Target, a TfoX family protein from Neisseriales: MSRDNGFKEYILNDVLVHLGNIRARAMFSGYGIYWHDAFVALIAEGELYAKANADLKVKYSALGCHPFSYAKSDGKITEMNYMSVDEASLEDPRMIKARFEEALDVALQAPKKPSRKINKKPKLK

Starting minibinder, 67 residues: NLLKKKFSKKFIRKLLKILVKPFDDEEHANDTYPVLDDMIDSSPEGIPLSEVLKRIKQLKKAYKKEQ

Here is the predicted structure of the unmutated complex.
Amino acid sequence: MSRDNGFKEYILNDVLVHLGNIRARAMFSGYGIYWHDAFVALIAEGELYAKANADLKVKYSALGCHPFSYAKSDGKITEMNYMSVDEASLEDPRMIKARFEEALDVALQAPKKPSRKINKKPKLK
Amino acid sequence: NLLKKKFSKKFIRKLLKILVKPFDDEEHANDTYPVLDDMIDSSPEGIPLSEVLKRIKQLKKAYKKEQ
Repeated sequence: MSRDNGFKEYILNDVLVHLGNIRARAMFSGYGIYWHDAFVALIAEGELYAKANADLKVKYSALGCHPFSYAKSDGKITEMNYMSVDEASLEDPRMIKARFEEALDVALQAPKKPSRKINKKPKLK
Repeated sequence: NLLKKKFSKKFIRKLLKILVKPFDDEEHANDTYPVLDDMIDSSPEGIPLSEVLKRIKQLKKAYKKEQ
């Protein structure tokens, strides 16, 4: 039984319900989560992972969180810049909002500027 | 062959701007680019073009299943 659909509903309708402008999109075998139209988190294998730069990966590793990884076609494991979200954060609206604000900050500073994305260029607005 | 050749992050990002442009709708394309860019960013050795194309195909398939 896939826990991702039921877990996605829990995340969207309970954990994140107080955040405005949250959207989910099915992708691969899980979901991408967009806040203010920025890709900030993902759901895979019954877990929520929030976007994290190098400093945040160090911080959350020290707190016992783990990165999201996937296997490429050649069998090699690629570690993504996303760190699991602890249960205490899922249960505390202020903690999860702060976690998502960190993720949003990372997403908005990333060096990717296709003209049609989060509209860093005026073209999409 | 060229599909197995690993290309730099900079080259693949430039190519992504072209590859994502003809997606079925603009919102889907805008949602898809950061996913692919994160995969590229996480591959310090470079990424094969075949891997990028495979993931684009998977994202298009997921989109069609949504609606």

The site centers on a hydrophobic patch of target residues Met27, Phe28, Phe39, Tyr70 and Met80, which the binder covers with Val35 and Met39 from helix 2 and Arg55 and Leu59 from helix 3. Basic side chains border the patch. Target Arg23 and Arg25 meet an acidic cluster of binder Glu27, Asp31 and Glu66, while target Lys51 pairs with binder Asp38.

All structures and binding outcomes here are computational estimates, and none has been measured. Each mutant is built from and compared with the reference, the best design so far.

## Mutant 1

Ile18→Lys + Pro34→Asn changes a helix 1 residue with no stable target contact and a helix 2 proline resting on target Phe39. The pair is computed to be neutral, so the starting design remains the reference. Asn34 only grazes target Asp37 and Phe39, suggesting that the proline's packing is dispensable.

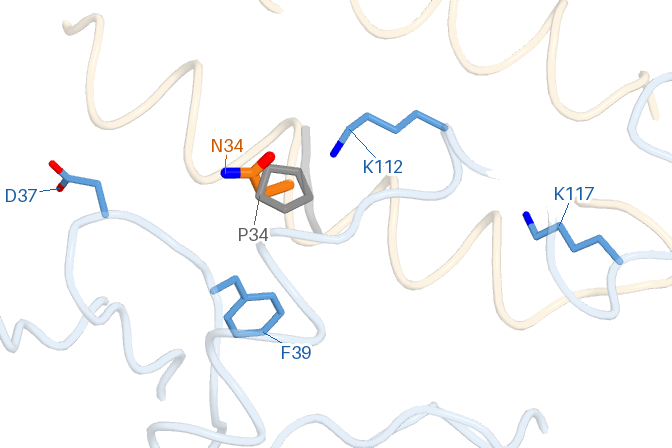
Pro34→Asn near target Asp37 and Phe39, with the old side chain gray, the new one orange and target residues blue. Each close-up shows one of several predicted models, with close polar atoms joined by dashes; the description keeps to bonds found in a majority of the models.

## Mutant 2

The replacements are Asp31→Thr + Val35→Phe + Glu45→Met. Asp31 forms salt bridges with target Arg23 and Arg25, Val35 sits against target Met27, Phe28 and Phe39, and loop residue Glu45 brushes target Lys76. The set is computed to be strongly unfavorable, with no reliable binding pose. Lost charge pairing or crowding at position 35 could each be responsible.

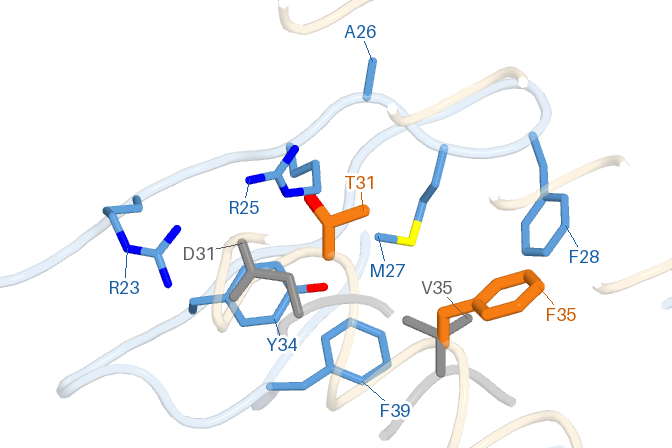
Asp31→Thr + Val35→Phe overlaid on the reference pose, near target Arg23, Arg25, Met27, Phe28 and Phe39.

## Mutant 3

Asp38→Ser replaces the helix 2 carboxylate that pairs with target Lys51 and hydrogen-bonds to target Tyr82. This alone is computed to be highly unfavorable, and the binder cannot be placed confidently. Serine is uncharged and probably too short to sustain those interactions.

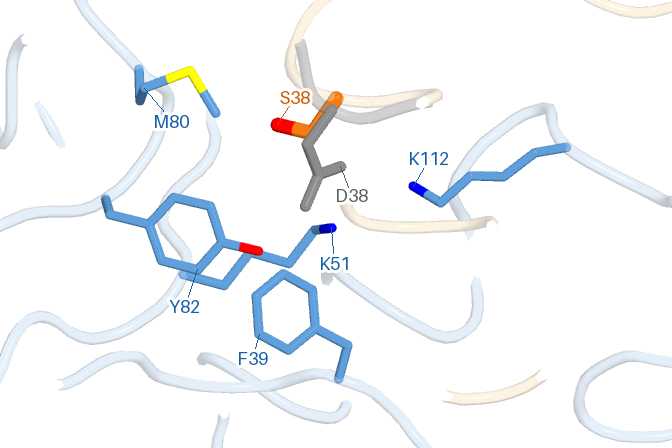
Asp38→Ser overlaid on the reference pose, near target Lys51 and Tyr82.

## Mutant 4

His28→Glu + Pro34→Asp + Met39→Leu lies entirely in helix 2. His28 leans on target Arg25, Pro34 on target Phe39, and Met39 on target Phe28, Tyr70 and Met80. The combination is computed to be favorable and becomes the reference.

Glu28 only skims target Arg25, Asp34 keeps the contact with target Phe39, and Leu39 retains target Tyr70. Binder Tyr63 now meets target Arg25. Added negative charge may suit this basic site, but no replacement can be credited individually.

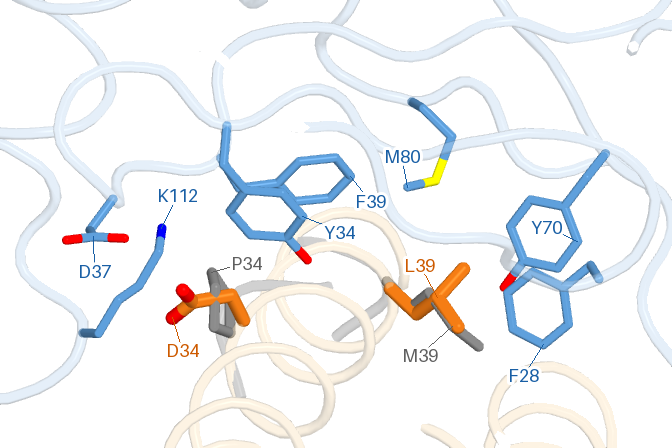
Pro34→Asp + Met39→Leu among target Phe28, Phe39, Tyr70 and Met80.

## Mutant 5

In Asp37→Lys + Leu39→Met, the binder's outgoing aspartate pairs with target Lys112 and its leucine touches target Tyr70. The result is computed to be strongly unfavorable. No dependable pose emerges, though repulsion between binder Lys37 and target Lys112 is a plausible cause.

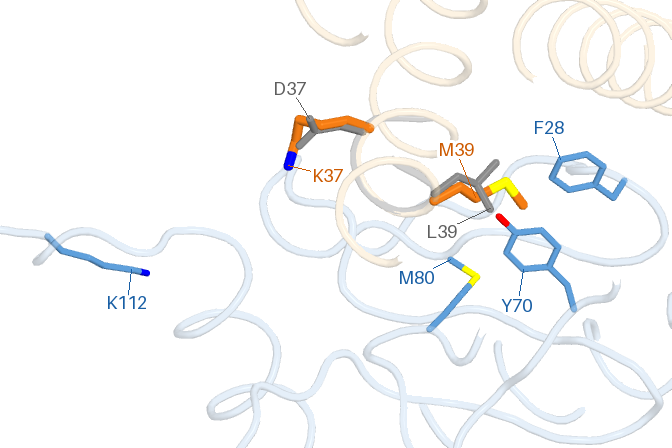
Asp37→Lys + Leu39→Met with target Phe28, Tyr70, Met80 and Lys112.

## Mutant 6

Glu28→Ser + Leu39→Phe alters a light contact with target Arg25 and the packing against target Tyr70, respectively. Together they are computed to be very unfavorable, leaving the pose uncertain. The lost charge, the rigid ring or both may be at fault.

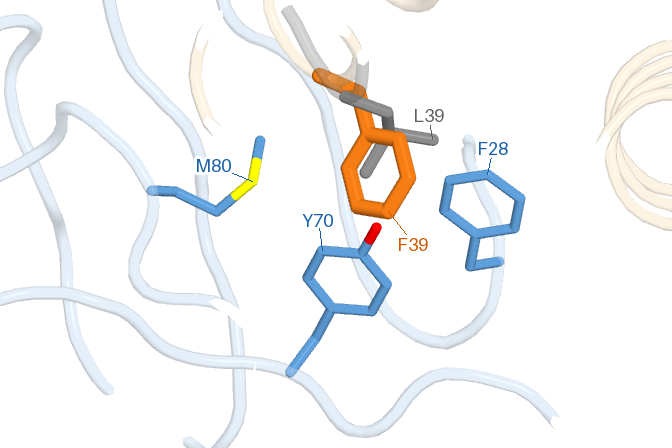
Leu39→Phe overlaid on the reference pose, beside target Phe28, Tyr70 and Met80.

## Mutant 7

Asp41→Glu lengthens a helix 2 side chain that hydrogen-bonds to target Asn81 and pairs with target Lys112. It is computed to make little difference, and the reference stands. Glu41 loses the salt bridge and scarcely reaches target Asn81, so these contacts appear to contribute little.

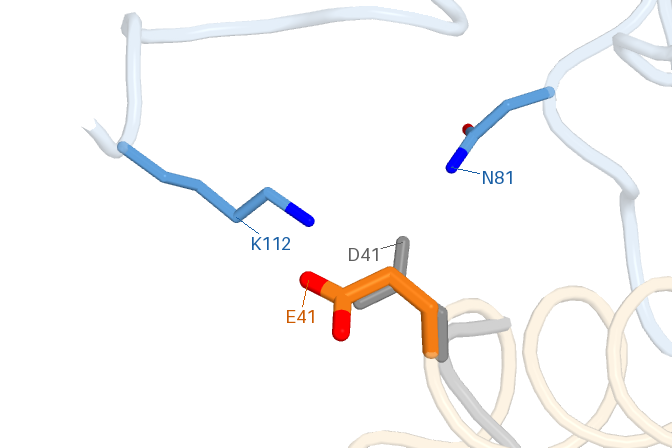
Asp41→Glu with target Asn81 and Lys112.

## Mutant 8

Glu27→Ala + Glu51→Arg + Ala62→Phe spans helices 2 and 3. Glu27 pairs with target Arg23 and Arg25, Glu51 hydrogen-bonds to target Ser73, and Ala62 lies against target Ala26. This mutant is computed to be strongly unfavorable and has no trustworthy pose. It removes acids facing a basic surface and adds bulk at a close contact, either of which could hurt.

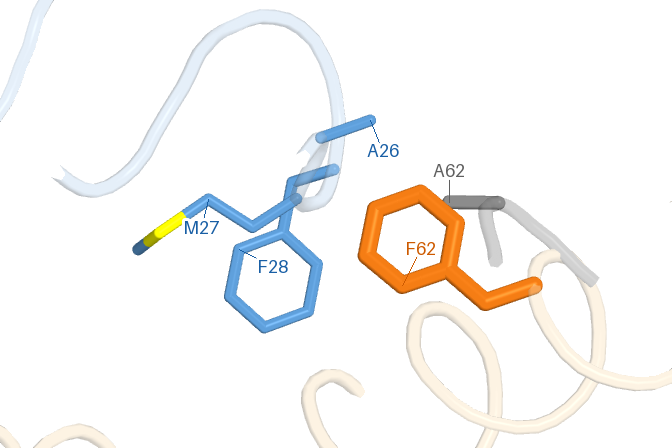
Ala62→Phe overlaid on the reference pose, near target Ala26, Met27 and Phe28.

## Mutant 9

Asp31→Glu + Lys54→Glu extends the aspartate that engages target Arg23, Arg25 and Tyr34, and reverses the charge of a helix 3 lysine hydrogen-bonded to target Ser73. The effect is computed to be highly unfavorable, with the complex poorly defined. The arginines may require aspartate's exact reach, although the charge reversal could also be the cause.

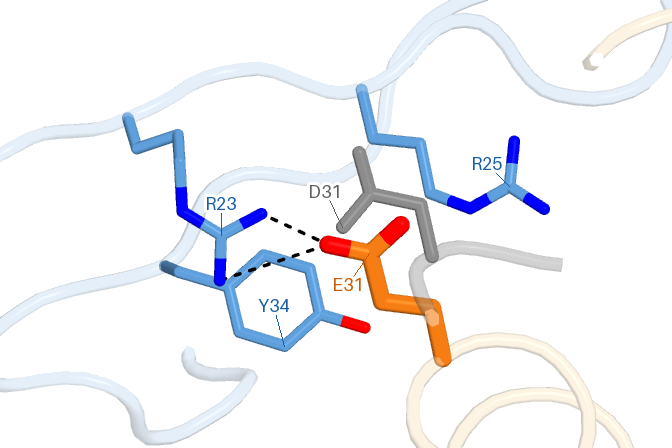
Asp31→Glu with target Arg23, Arg25 and Tyr34.

## Mutant 10

Ser42→Ala + Arg55→His changes residues resting on target Met80 and Phe28, respectively. The pair is computed to be strongly unfavorable. Yet Ala42 keeps its contact, and His55 lies against target Phe28 and Tyr70, hydrogen-bonding to the latter. The contacts do not explain the loss.

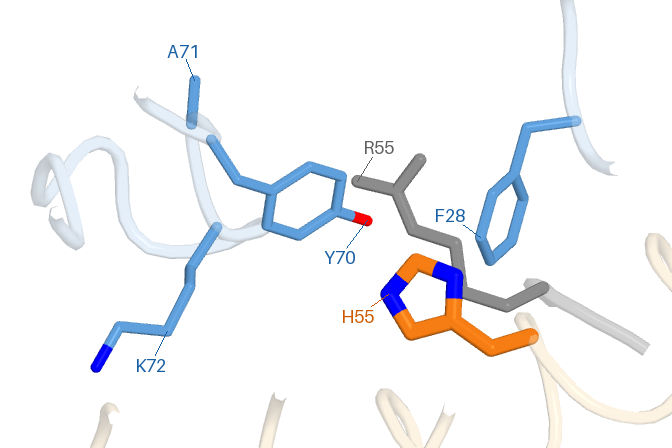
Arg55→His with target Phe28, Tyr70, Ala71 and Lys72.

## Mutant 11

In Leu39→Phe + Lys54→Leu + Gln58→Met, the old residues contact target Tyr70, Ser73 and Phe28, in that order. The set is computed to be very unfavorable and yields no convincing pose. Phe39 is shared with mutant 6, which suggests that the ring fits badly, though neither mutant isolates it.

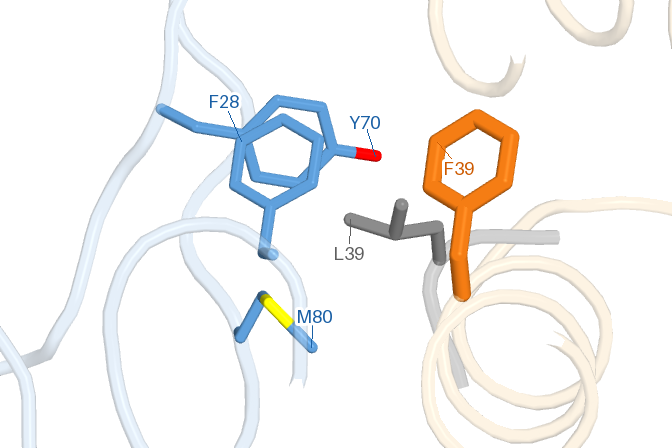
Leu39→Phe with target Phe28, Tyr70 and Met80.

## Mutant 12

Leu59→Phe enlarges a helix 3 residue nestled against target Met27 and Phe28. By itself, it is computed to be strongly unfavorable, and the binder's placement becomes unreliable. Both side chains are hydrophobic, so the likely problem is shape: a broad, flat ring may not fit where leucine does.

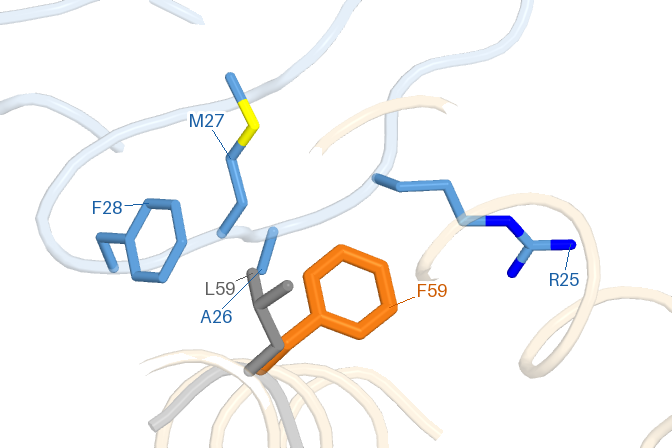
Leu59→Phe beside target Met27 and Phe28.

## Mutant 13

Tyr63→Arg replaces the helix 3 ring lying against target Arg25. The change is computed to be highly unfavorable. Arg63 puts positive charge beside that arginine, which also loses its salt bridge to binder Glu27. Repulsion probably disturbs this charged cluster.

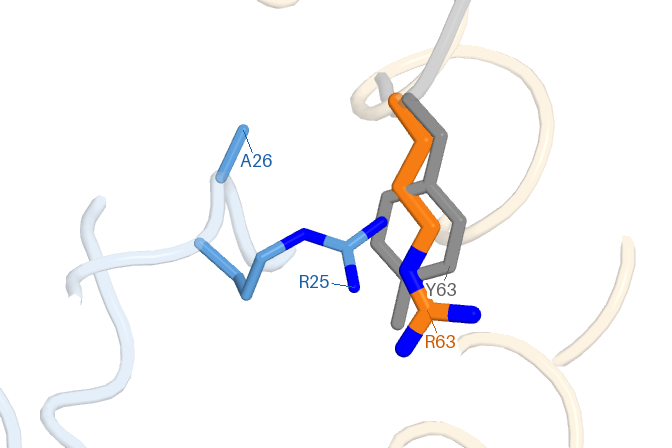
Tyr63→Arg with target Arg25 and Ala26.

## Mutant 14

Arg13→Tyr + Ala62→Tyr changes a helix 1 arginine near target Lys112 and the alanine touching target Ala26. The outcome is computed to be strongly unfavorable, without a well-defined pose. As in mutant 8, an aromatic at position 62 may crowd the target, but another replacement again clouds the reading.

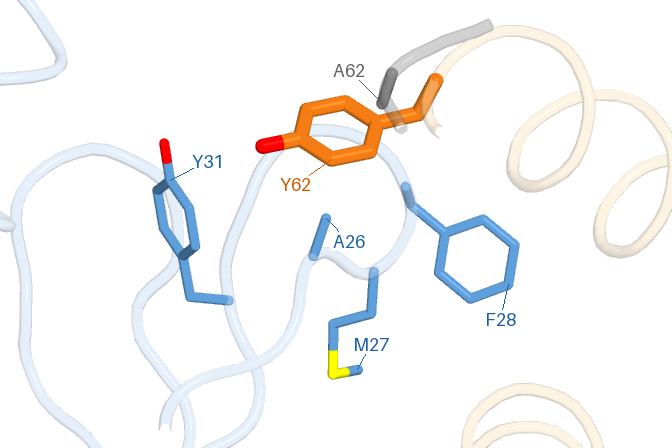
Ala62→Tyr with target Ala26, Met27, Phe28 and Tyr31.

## Mutant 15

Val35→Phe + Asp38→Ala + Lys60→Ala alters the valine on the hydrophobic patch, the aspartate bonded to target Lys51 and Tyr82, and a helix 3 lysine with no lasting contact. This is computed to be very unfavorable, and no secure pose is found. Given mutant 3, losing the carboxylate may be enough, with Phe35 possibly adding strain.

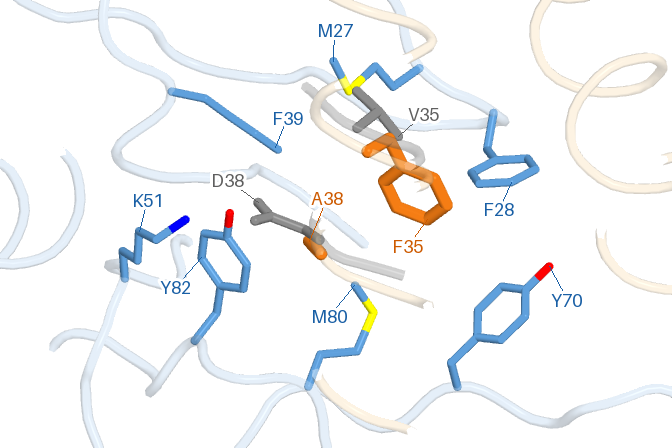
Val35→Phe + Asp38→Ala with target Met27, Phe28, Phe39, Lys51 and Tyr82.

## Mutant 16

Pro22→Gly + Lys54→Tyr replaces a helix 1 proline with no stable target contact and the lysine hydrogen-bonded to target Ser73. The pair is computed to be favorable, and both are carried into the new reference. Neither new residue touches the target consistently. Binder Glu51 regains packing against target Lys72, but the contacts offer no clear explanation.

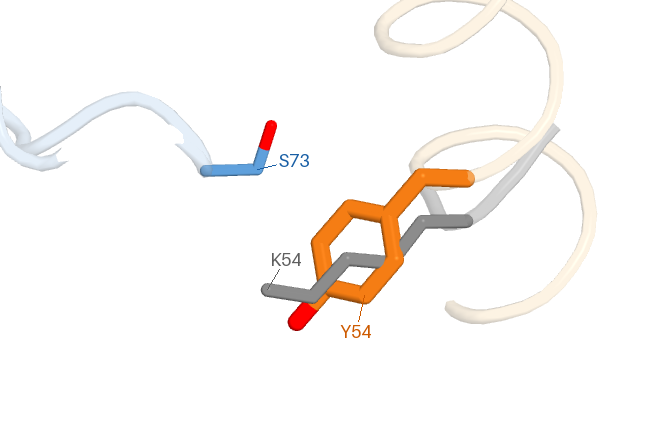
Lys54→Tyr with target Ser73.

## Mutant 17

Leu39→Met restores the starting residue where leucine now touches target Tyr70 and Met80. The reversion is computed to be favorable and is kept. Met39 reaches target Phe28 as well, probably because its longer, flexible chain follows the patch better. In hindsight, mutant 4 may have gained despite Leu39, and Lys37 is the likelier culprit in mutant 5, although the backgrounds differ.

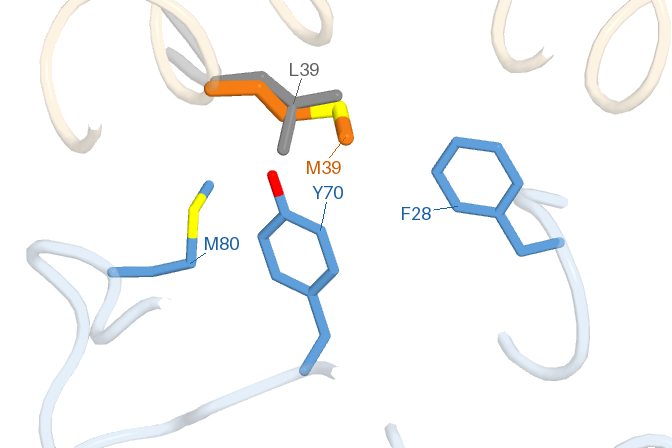
Leu39→Met with target Phe28, Tyr70 and Met80.

## The resulting design

The best design overall is mutant 17: NLLKKKFSKKFIRKLLKILVKGFDDEEEANDTYDVLDDMIDSSPEGIPLSEVLYRIKQLKKAYKKEQ

It carries Pro22→Gly + His28→Glu + Pro34→Asp + Lys54→Tyr and is computed to be far more favorable than the start. In its confidently predicted interface, binder Glu28 and Glu45 form salt bridges with target Arg25 and Lys72, respectively.

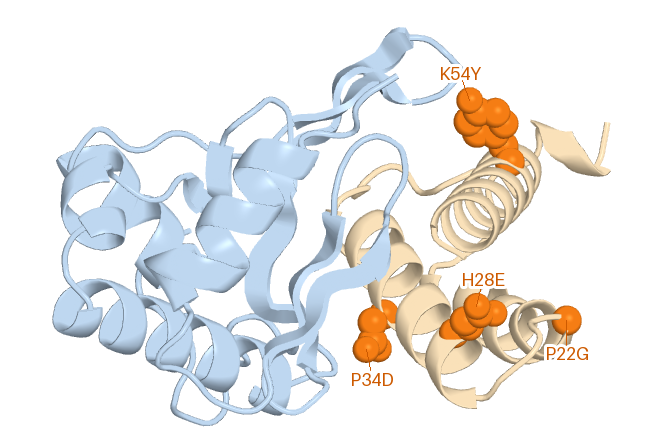
The whole final complex, with the target pale blue, the binder pale orange and side chains that differ from the start as orange spheres.

## What this target wants

The predictions favor a closely fitted hydrophobic center bordered by acids. Single replacements give the clearest evidence. They support binder Asp38 against target Lys51 and Tyr82, a flexible Met39 across target Phe28, Tyr70 and Met80, an aliphatic Leu59 on target Met27 and Phe28, and Tyr63 over arginine beside target Arg25.

Combined replacements suggest, less firmly, keeping acids at binder positions 27, 28 and 31 for target Arg23 and Arg25, and at binder position 37 for target Lys112. They also favor a compact Val35 and Ala62, Ser42 together with Arg55, and Gly22 together with Tyr54. Binder positions 34 and 41 appear more tolerant.

The predictions argue against removing the binder's Asp38 carboxylate, placing positive charge beside the target's basic residues, and introducing aromatic bulk at binder position 59 or, more tentatively, at 35, 39 and 62.